Biochemist: The target is a DUF86 domain-containing protein from Pseudomonadota: MARKVDHTLHDILEAIERVESVTSGKTLAEFEASWQLRYIVQRAIEIISEASRRIPAELQAAHPEIPWRKVMAIGNVLRHEYHGLSDKVIWGVVIDELPKLKIAIAAIASMLEK

The starting minibinder is: NEEIQRLLAEAKKHDMFKNIIKLLEAQGVSDEPLRDTLKEILQFIKLLERQVEKDEEEEARRTGRSGFFFFRR

The predicted pose of the binder on its target:
């Protein structure tokens, strides 16, 4: 049980770090110009969203600064959006939302190691 | 212009997308692209809220069916 949560947290951190690796130092214009970055980022967000469903509710409650219900929901929105979403919306998730989530996930992981 | 101010006020009510909105404002993006992007952000937030409602409804049905009716005696 504790081992499954550790894998889930690691999967989320790894996915966030992959997004950071490919977007670091890039601008919105560069993101808009690269279909490859769009695919990598969108897929990573889907992975994060699916994994977040496996975080126990009590751990989520310890970090109310994160809109966990929206984190869990965003993967389905990205997967099933009929017309697709603009690059600016996806970039907004990258620059506004992922950093906040990373801090919370890292804090949860650190707490469980103690 | 007035529409843009209304869309900005609406978008800023949410805790999402604050930095991308500031970025677009700082770049001096012309009114039409800024308006379109704000509409897309607001539409996305609405899609998320609808998905959250669907998830909560599904969770409520699962909880209500998970054995409570069969063992309520």
């Amino acid at each position: 049980m504790a081992r499954k949560v550790d894998h889930t947290l690691h999967d989320i951190l790894e996915a966030i770090e992959r997004v950071e690796s490919v977007t670091s130092g890039k601008t919105l214009a560069e993101f808009e110009a690269s279909w490859q970055l769009r695919y990598i980022v969108q897929r990573a967000i889907e992975i994060i969203s699916e994994a977040s469903r496996r975080i126990p509710a009590e751990l989520q409650a310890a970090h109310p600064e994160i809109p966990w219900r929206k984190v869990m929901a965003i993967g389905n929105v990205l997967r099933h959006e009929y017309h697709g979403l603009s690059d600016k919306v996806i970039w907004g998730v990258v620059i506004d939302e992922l950093p906040k989530l990373k801090i919370a996930i890292a804090a949860i992981a650190s707490m469980l190691e103690k | 212009n007035e529409e843009i101010q209304r869309l900005l006020a609406e978008a800023k009510k949410h805790d999402m997308f604050k930095n991308i909105i500031k970025l677009l404002e700082a770049q001096g993006v012309s009114d039409e692209p800024l308006r379109d992007t704000l509409k897309e952000i607001l539409q996305f937030i609405k899609l998320l809220e609808r998905q959250v409602e669907k998830d909560e409804e599904e969770e409520a049905r699962r909880t209500g069916r998970s054995g409570f009716f069969f063992f309520r005696r």

Structural biologist: All structures and binding outcomes here are predictions, with no measurements behind them.

Biochemist: What happens in the first step, with Phe17Arg, Gln51Phe and Asp55Tyr in the binder?

Structural biologist: Phe17, in a loop, rests on target Val89, Gly92 and Val93. In helix 3, Gln51 touches target Ala73, Asn76 and Val77, and Asp55 forms a salt bridge with target Arg53. Predicted affinity decreases sharply, and no reliable binding pose emerges. Putting charge on a nonpolar patch, adding bulk and removing the bridge could all contribute.

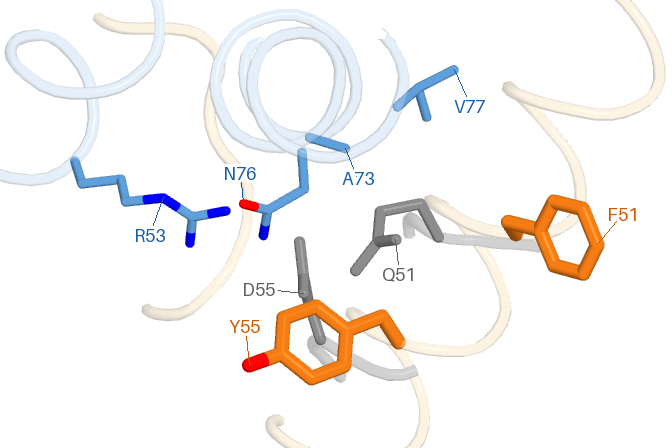
Gln51Phe and Asp55Tyr are overlaid on the earlier pose near target Arg53, Ala73, Asn76 and Val77, with old side chains gray, new ones orange and target residues blue. Each close-up shows one of several predicted models, with close polar atoms joined by dashes; the text goes by what most predictions agree on, which may be fewer bonds.

Biochemist: What about Met16Ile with Ile20Val?

Structural biologist: Loop residue Met16 touches target Glu97, while Ile20 in helix 2 lies against target Gly92 and Ile95. Predicted affinity is essentially unchanged, so the starting design remains the current lead. Ile16 adds target Pro67 and Lys70, and Val20 trades Gly92 for packing against target Asp96. Gains and losses may cancel.

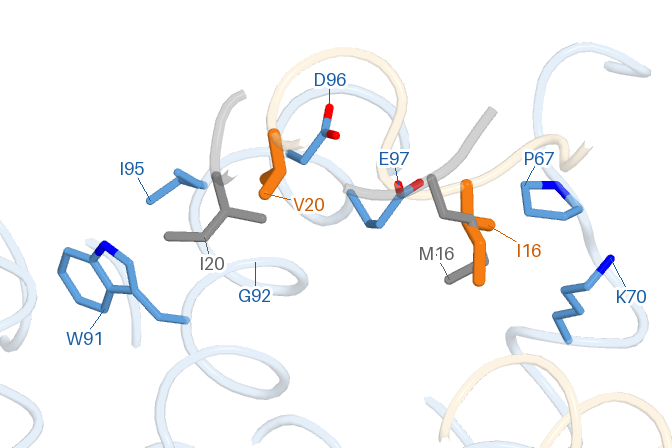
Met16Ile and Ile20Val are shown with target Pro67, Lys70, Gly92, Ile95, Asp96 and Glu97.

Biochemist: And Phe44Trp with Leu48Ala?

Structural biologist: Both sit in helix 3, Phe44 against target Ile74, Val77, Leu85 and Val89, and Leu48 against target Ala73 and Ile74. There is a large decrease in predicted affinity. Trp44 loses Val77, and Ala48 hardly reaches the target. The pair probably fits this hydrophobic surface less closely.

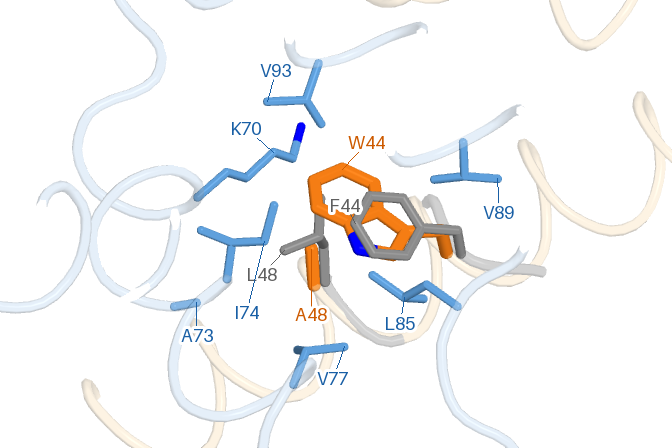
Phe44Trp and Leu48Ala appear beside target Ala73, Ile74, Val77, Leu85 and Val89.

Biochemist: Suppose Phe44Trp comes with Glu40Asp instead?

Structural biologist: Glu40, a turn from Phe44 and its hydrophobic patch, hydrogen-bonds to target Ser86. Predicted affinity decreases. The shorter Asp40 touches Ser86 without that bond, and Trp44 now loses target Ile74. Either reduced reach or an awkwardly large ring could be responsible.

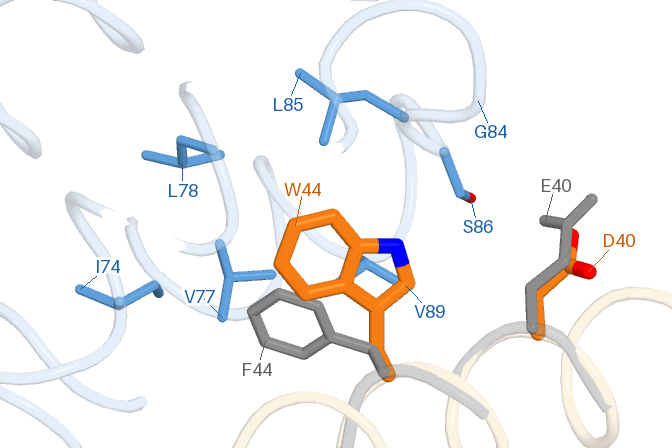
Phe44Trp and Glu40Asp are drawn with target Ile74, Val77, Leu85, Ser86 and Val89.

Biochemist: How do Leu23Phe and Phe44Leu fare?

Structural biologist: Leu23 in helix 2 touches target Leu28, and Phe44 spans the same hydrophobic patch. These mutations decrease predicted affinity. Phe23 only grazes Leu28, while Leu44 keeps target Leu85 and Val89 but loses Ile74 and Val77. Leucine may be too small here, although its effect is not isolated.

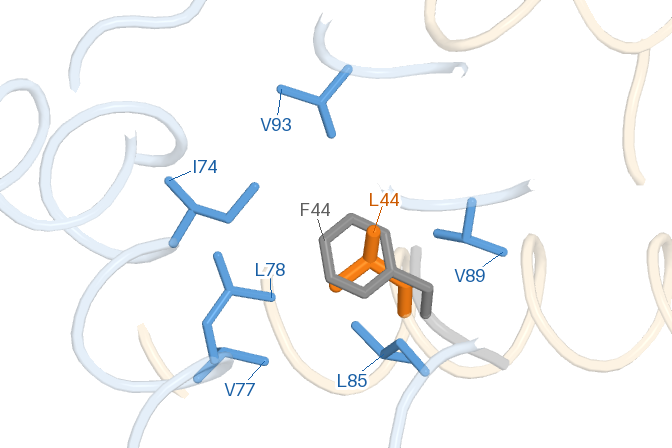
Phe44Leu is shown among target Ile74, Val77, Leu85 and Val89.

Biochemist: What do Leu23Ile and Ile41Leu do?

Structural biologist: Leu23 meets target Leu28, and Ile41 in helix 3 just brushes target Val89. Predicted affinity stays about level. Ile23 leaves Leu28, and Leu41 settles against Val89 as binder Phe17 loses it. These conservative swaps seem merely to redistribute packing, and neither is kept.

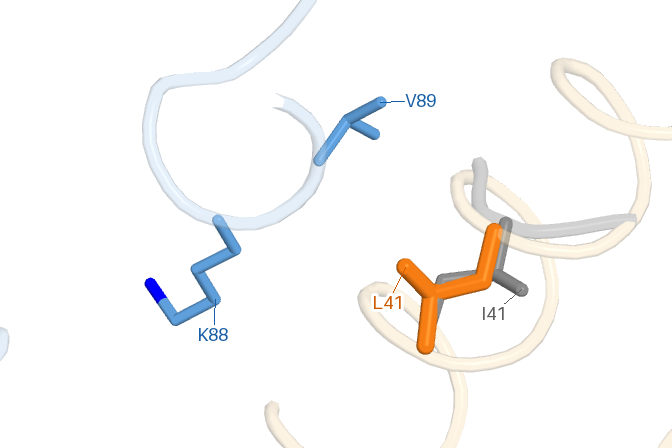
Ile41Leu appears beside target Lys88 and Val89.

Biochemist: What follows from Leu24Asn, Leu48Ala and Glu56Lys?

Structural biologist: Leu24 in helix 2 leans on target Lys88. Leu48 covers target Ala73 and Ile74, and Glu56, further along helix 3, pairs with target Arg69. Predicted affinity decreases. Asn24 has no stable contact, Ala48 only skims the surface, and Lys56 touches Arg69 without a salt bridge. Lost nonpolar packing and the reversed charge are both plausible causes.

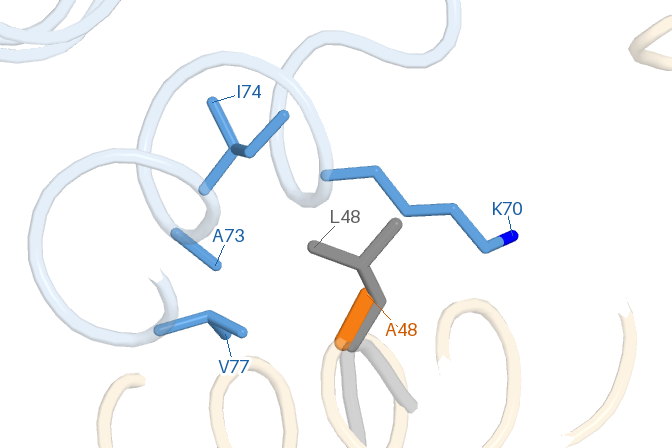
Leu48Ala is drawn with target Lys70, Ala73, Ile74 and Val77.

Biochemist: And Lys18Tyr with Asp55Ile?

Structural biologist: Lys18 in helix 2 grazes target Asp96, and Asp55 pairs with target Arg53. The result is a decrease in predicted affinity. Tyr18 makes a backbone hydrogen bond to Asp96, and Ile55 meets target Met72 and Ala73, but the salt bridges from binder positions 55 and 56 disappear. The new packing probably cannot replace them.

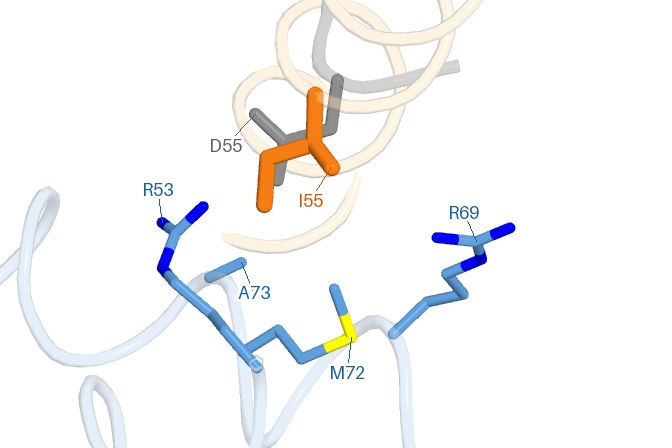
Asp55Ile is shown near target Arg53, Arg69, Met72 and Ala73.

Biochemist: How about Lys18Asn and Glu40Gln?

Structural biologist: Lys18 has only that light contact with target Asp96, while Glu40 bonds to target Ser86. Predicted affinity hardly moves, and the current lead stays. Asn18 remains marginal, and Gln40 preserves the hydrogen bond, suggesting that Ser86 does not need a charged partner.

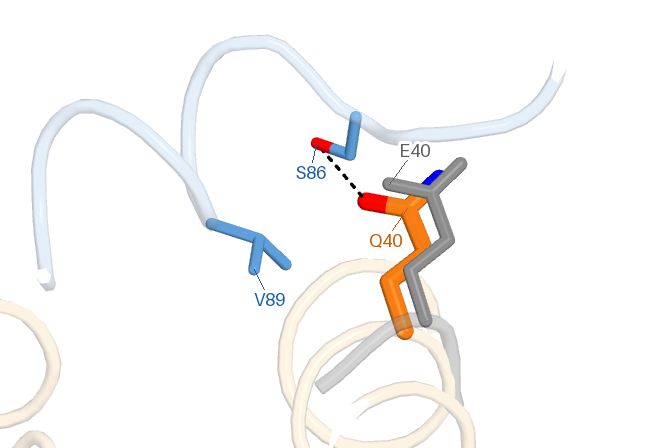
Glu40Gln appears with target Ser86 and Val89.

Biochemist: What comes of Phe44His, Leu48Val and Val52Ala?

Structural biologist: Phe44 and Leu48 cover the patch around target Ile74, and Val52, a turn further on, touches target Arg69 and Lys70. Predicted affinity decreases steeply. His44 loses target Val77, Val48 shifts from target Ala73 toward Lys70 and Val77, and Ala52 loses Lys70. A smaller, more polar helix face likely buries the patch less well, despite a new salt bridge from binder Glu49 to Lys70.

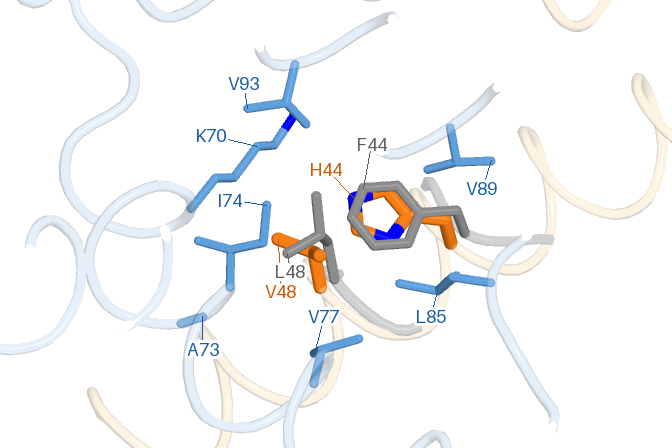
Phe44His and Leu48Val are drawn with target Lys70, Ala73, Ile74, Val77, Leu85 and Val89.

Biochemist: What about Ile20Tyr with Ser30Gln?

Structural biologist: Ile20 rests on target Gly92 and Ile95, with a backbone hydrogen bond to target Asp96. Ser30, in a loop, has no lasting target contact. Predicted affinity increases, and this becomes the current lead. Tyr20 retains those contacts, packs against Asp96 and hydrogen-bonds to the backbone of target Lys88, while Gln30 stays unengaged. A ring tipped with a hydroxyl plausibly suits this site, though the mutations are not tested separately.

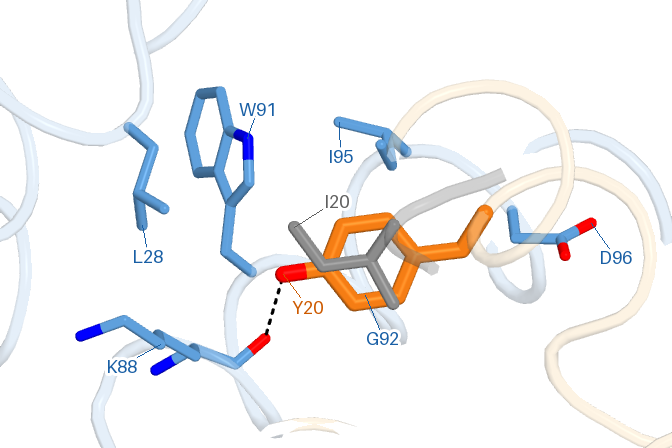
Ile20Tyr is shown with target Lys88, Gly92, Ile95 and Asp96.

Biochemist: On that background, what do Leu23Phe, Leu47Asp and Leu48Val do?

Structural biologist: Leu23 now lacks a stable contact. In helix 3, Leu47 touches target Val77, and Leu48 spans target Lys70, Ala73, Ile74 and Val77. Predicted affinity decreases. Phe23 finds no partner, Asp47 lies near target Glu81, and Val48 retains only Lys70. Repulsion between the acids and thinner packing probably both matter.

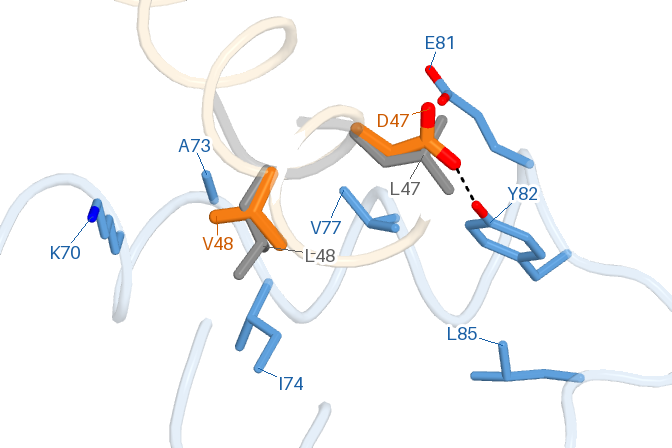
Leu47Asp and Leu48Val appear near target Lys70, Ala73, Ile74, Val77 and Glu81.

Biochemist: And Tyr20Arg with Thr37Ile?

Structural biologist: Tyr20 lies across target Gly92, Ile95 and Asp96 and bonds to target Lys88, which Thr37 in helix 3 also touches. This step decreases predicted affinity. Ile37 keeps its contact, but Arg20 scarcely engages, and binder Lys18 and Asn19 lose their backbone bonds to Asp96. The tyrosine may help seat the start of helix 2.

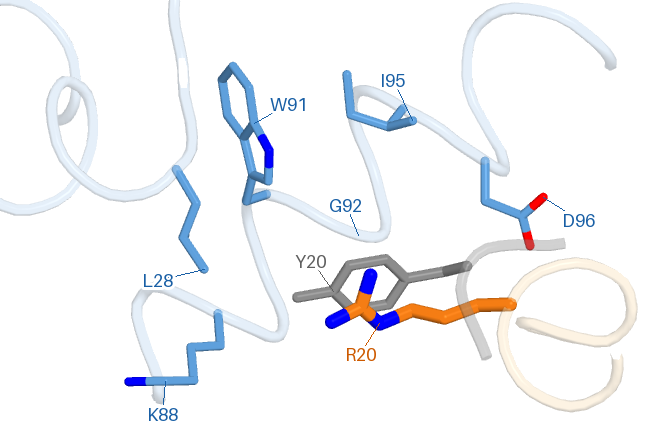
Tyr20Arg is drawn beside target Lys88, Gly92, Ile95 and Asp96.

Biochemist: How do Phe17Leu, Glu40Gln and Ser66Pro fare?

Structural biologist: Phe17 touches target Gly92 and Val93, with a backbone bond to target Glu97. Glu40 bonds to target Ser86, and loop residue Ser66 has no regular partner. Predicted affinity increases, so all three join the current lead. Leu17 and Gln40 preserve the old contacts, and Pro66 makes no stable ones. Binder Phe44 exchanges target Val77 for Val93, and binder Thr37 leaves target Lys88. These contacts neither explain the gain nor single out a mutation.

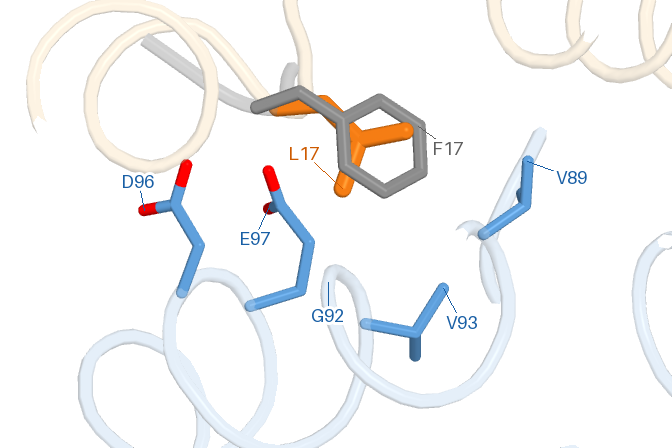
Phe17Leu is shown with target Val89, Gly92, Val93 and Glu97.

Biochemist: What happens with Leu17Ala and Asp55Leu?

Structural biologist: Leu17 covers target Gly92 and Val93, and Asp55 pairs with target Arg53. Predicted affinity decreases greatly, and the binder cannot be placed with confidence. Removing a hydrophobic contact and a salt bridge together may loosen separate parts of the interface.

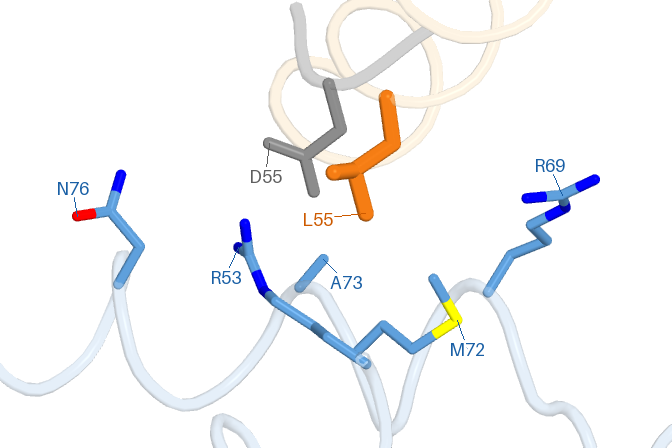
Asp55Leu appears with target Arg53, Arg69, Met72, Ala73 and Asn76.

Biochemist: What about Leu48Phe, Glu49Ile and Val52Gln?

Structural biologist: Leu48 sits on target Lys70, Ala73, Ile74 and Val77. Glu49 brushes Lys70, and Val52 meets target Arg69 and Lys70. Predicted affinity shows a large decrease. Phe48 loses Val77, Ile49 has no steady partner, Gln52 loses Lys70, and binder Asp55 no longer bridges to target Arg53. Bulkier side chains may keep helix 3 from seating closely.

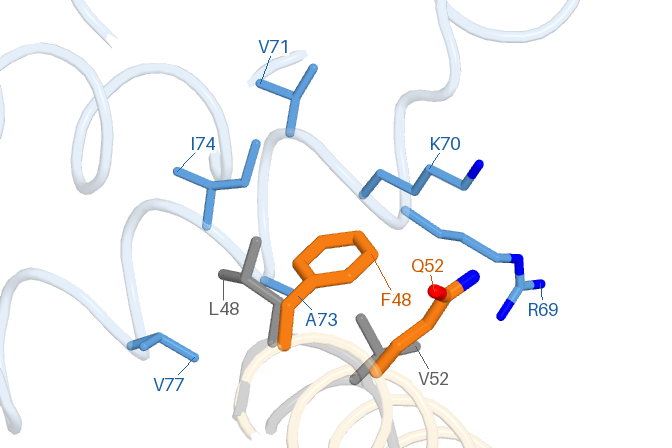
Leu48Phe and Val52Gln are drawn with target Arg69, Lys70, Ala73, Ile74 and Val77.

Biochemist: Which design comes out best overall?

Structural biologist: The one carrying Phe17Leu, Ile20Tyr, Ser30Gln, Glu40Gln and Ser66Pro, with a confidently modelled interface and a large increase in predicted affinity over the start: NEEIQRLLAEAKKHDMLKNYIKLLEAQGVQDEPLRDTLKQILQFIKLLERQVEKDEEEEARRTGRPGFFFFRR

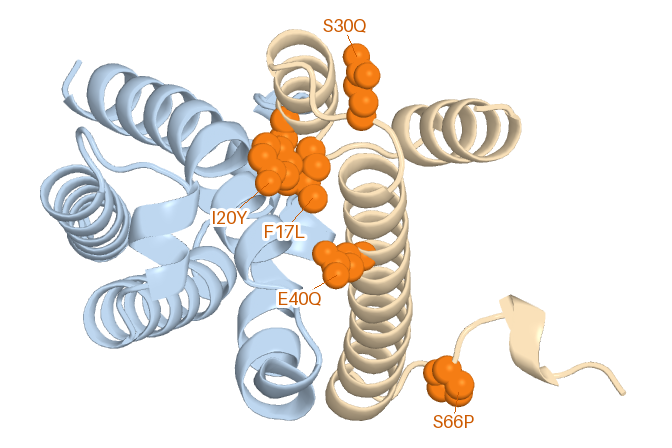
The final complex shows the target in pale blue and the binder in pale orange, with side chains that differ from the start as orange spheres.

Biochemist: So what does this target want from a binder?

Structural biologist: The predictions favor a hydrophobic face on helix 3, with Phe44, Leu47, Leu48 and Val52 covering the target surface around Lys70, Ile74, Val77 and Val89. Beside it, they favor acidic Asp55, Glu56 and Glu59 facing target Arg53 and Arg69. At binder position 40, either glutamate or glutamine can hydrogen-bond to target Ser86.

They also favor leucine or phenylalanine at binder position 17, over target Gly92 and Val93, and tyrosine at 20, reaching the backbone of target Lys88 while the nearby binder backbone bonds to target Asp96 and Glu97.

Because the mutations come in groups, individual preferences remain inferences. Still, the predictions argue against replacing the binder's Phe44, shrinking or enlarging Leu48, placing an acid at 47, putting arginine at 17 or 20 or alanine at 17, and giving up the acids at 55 and 56.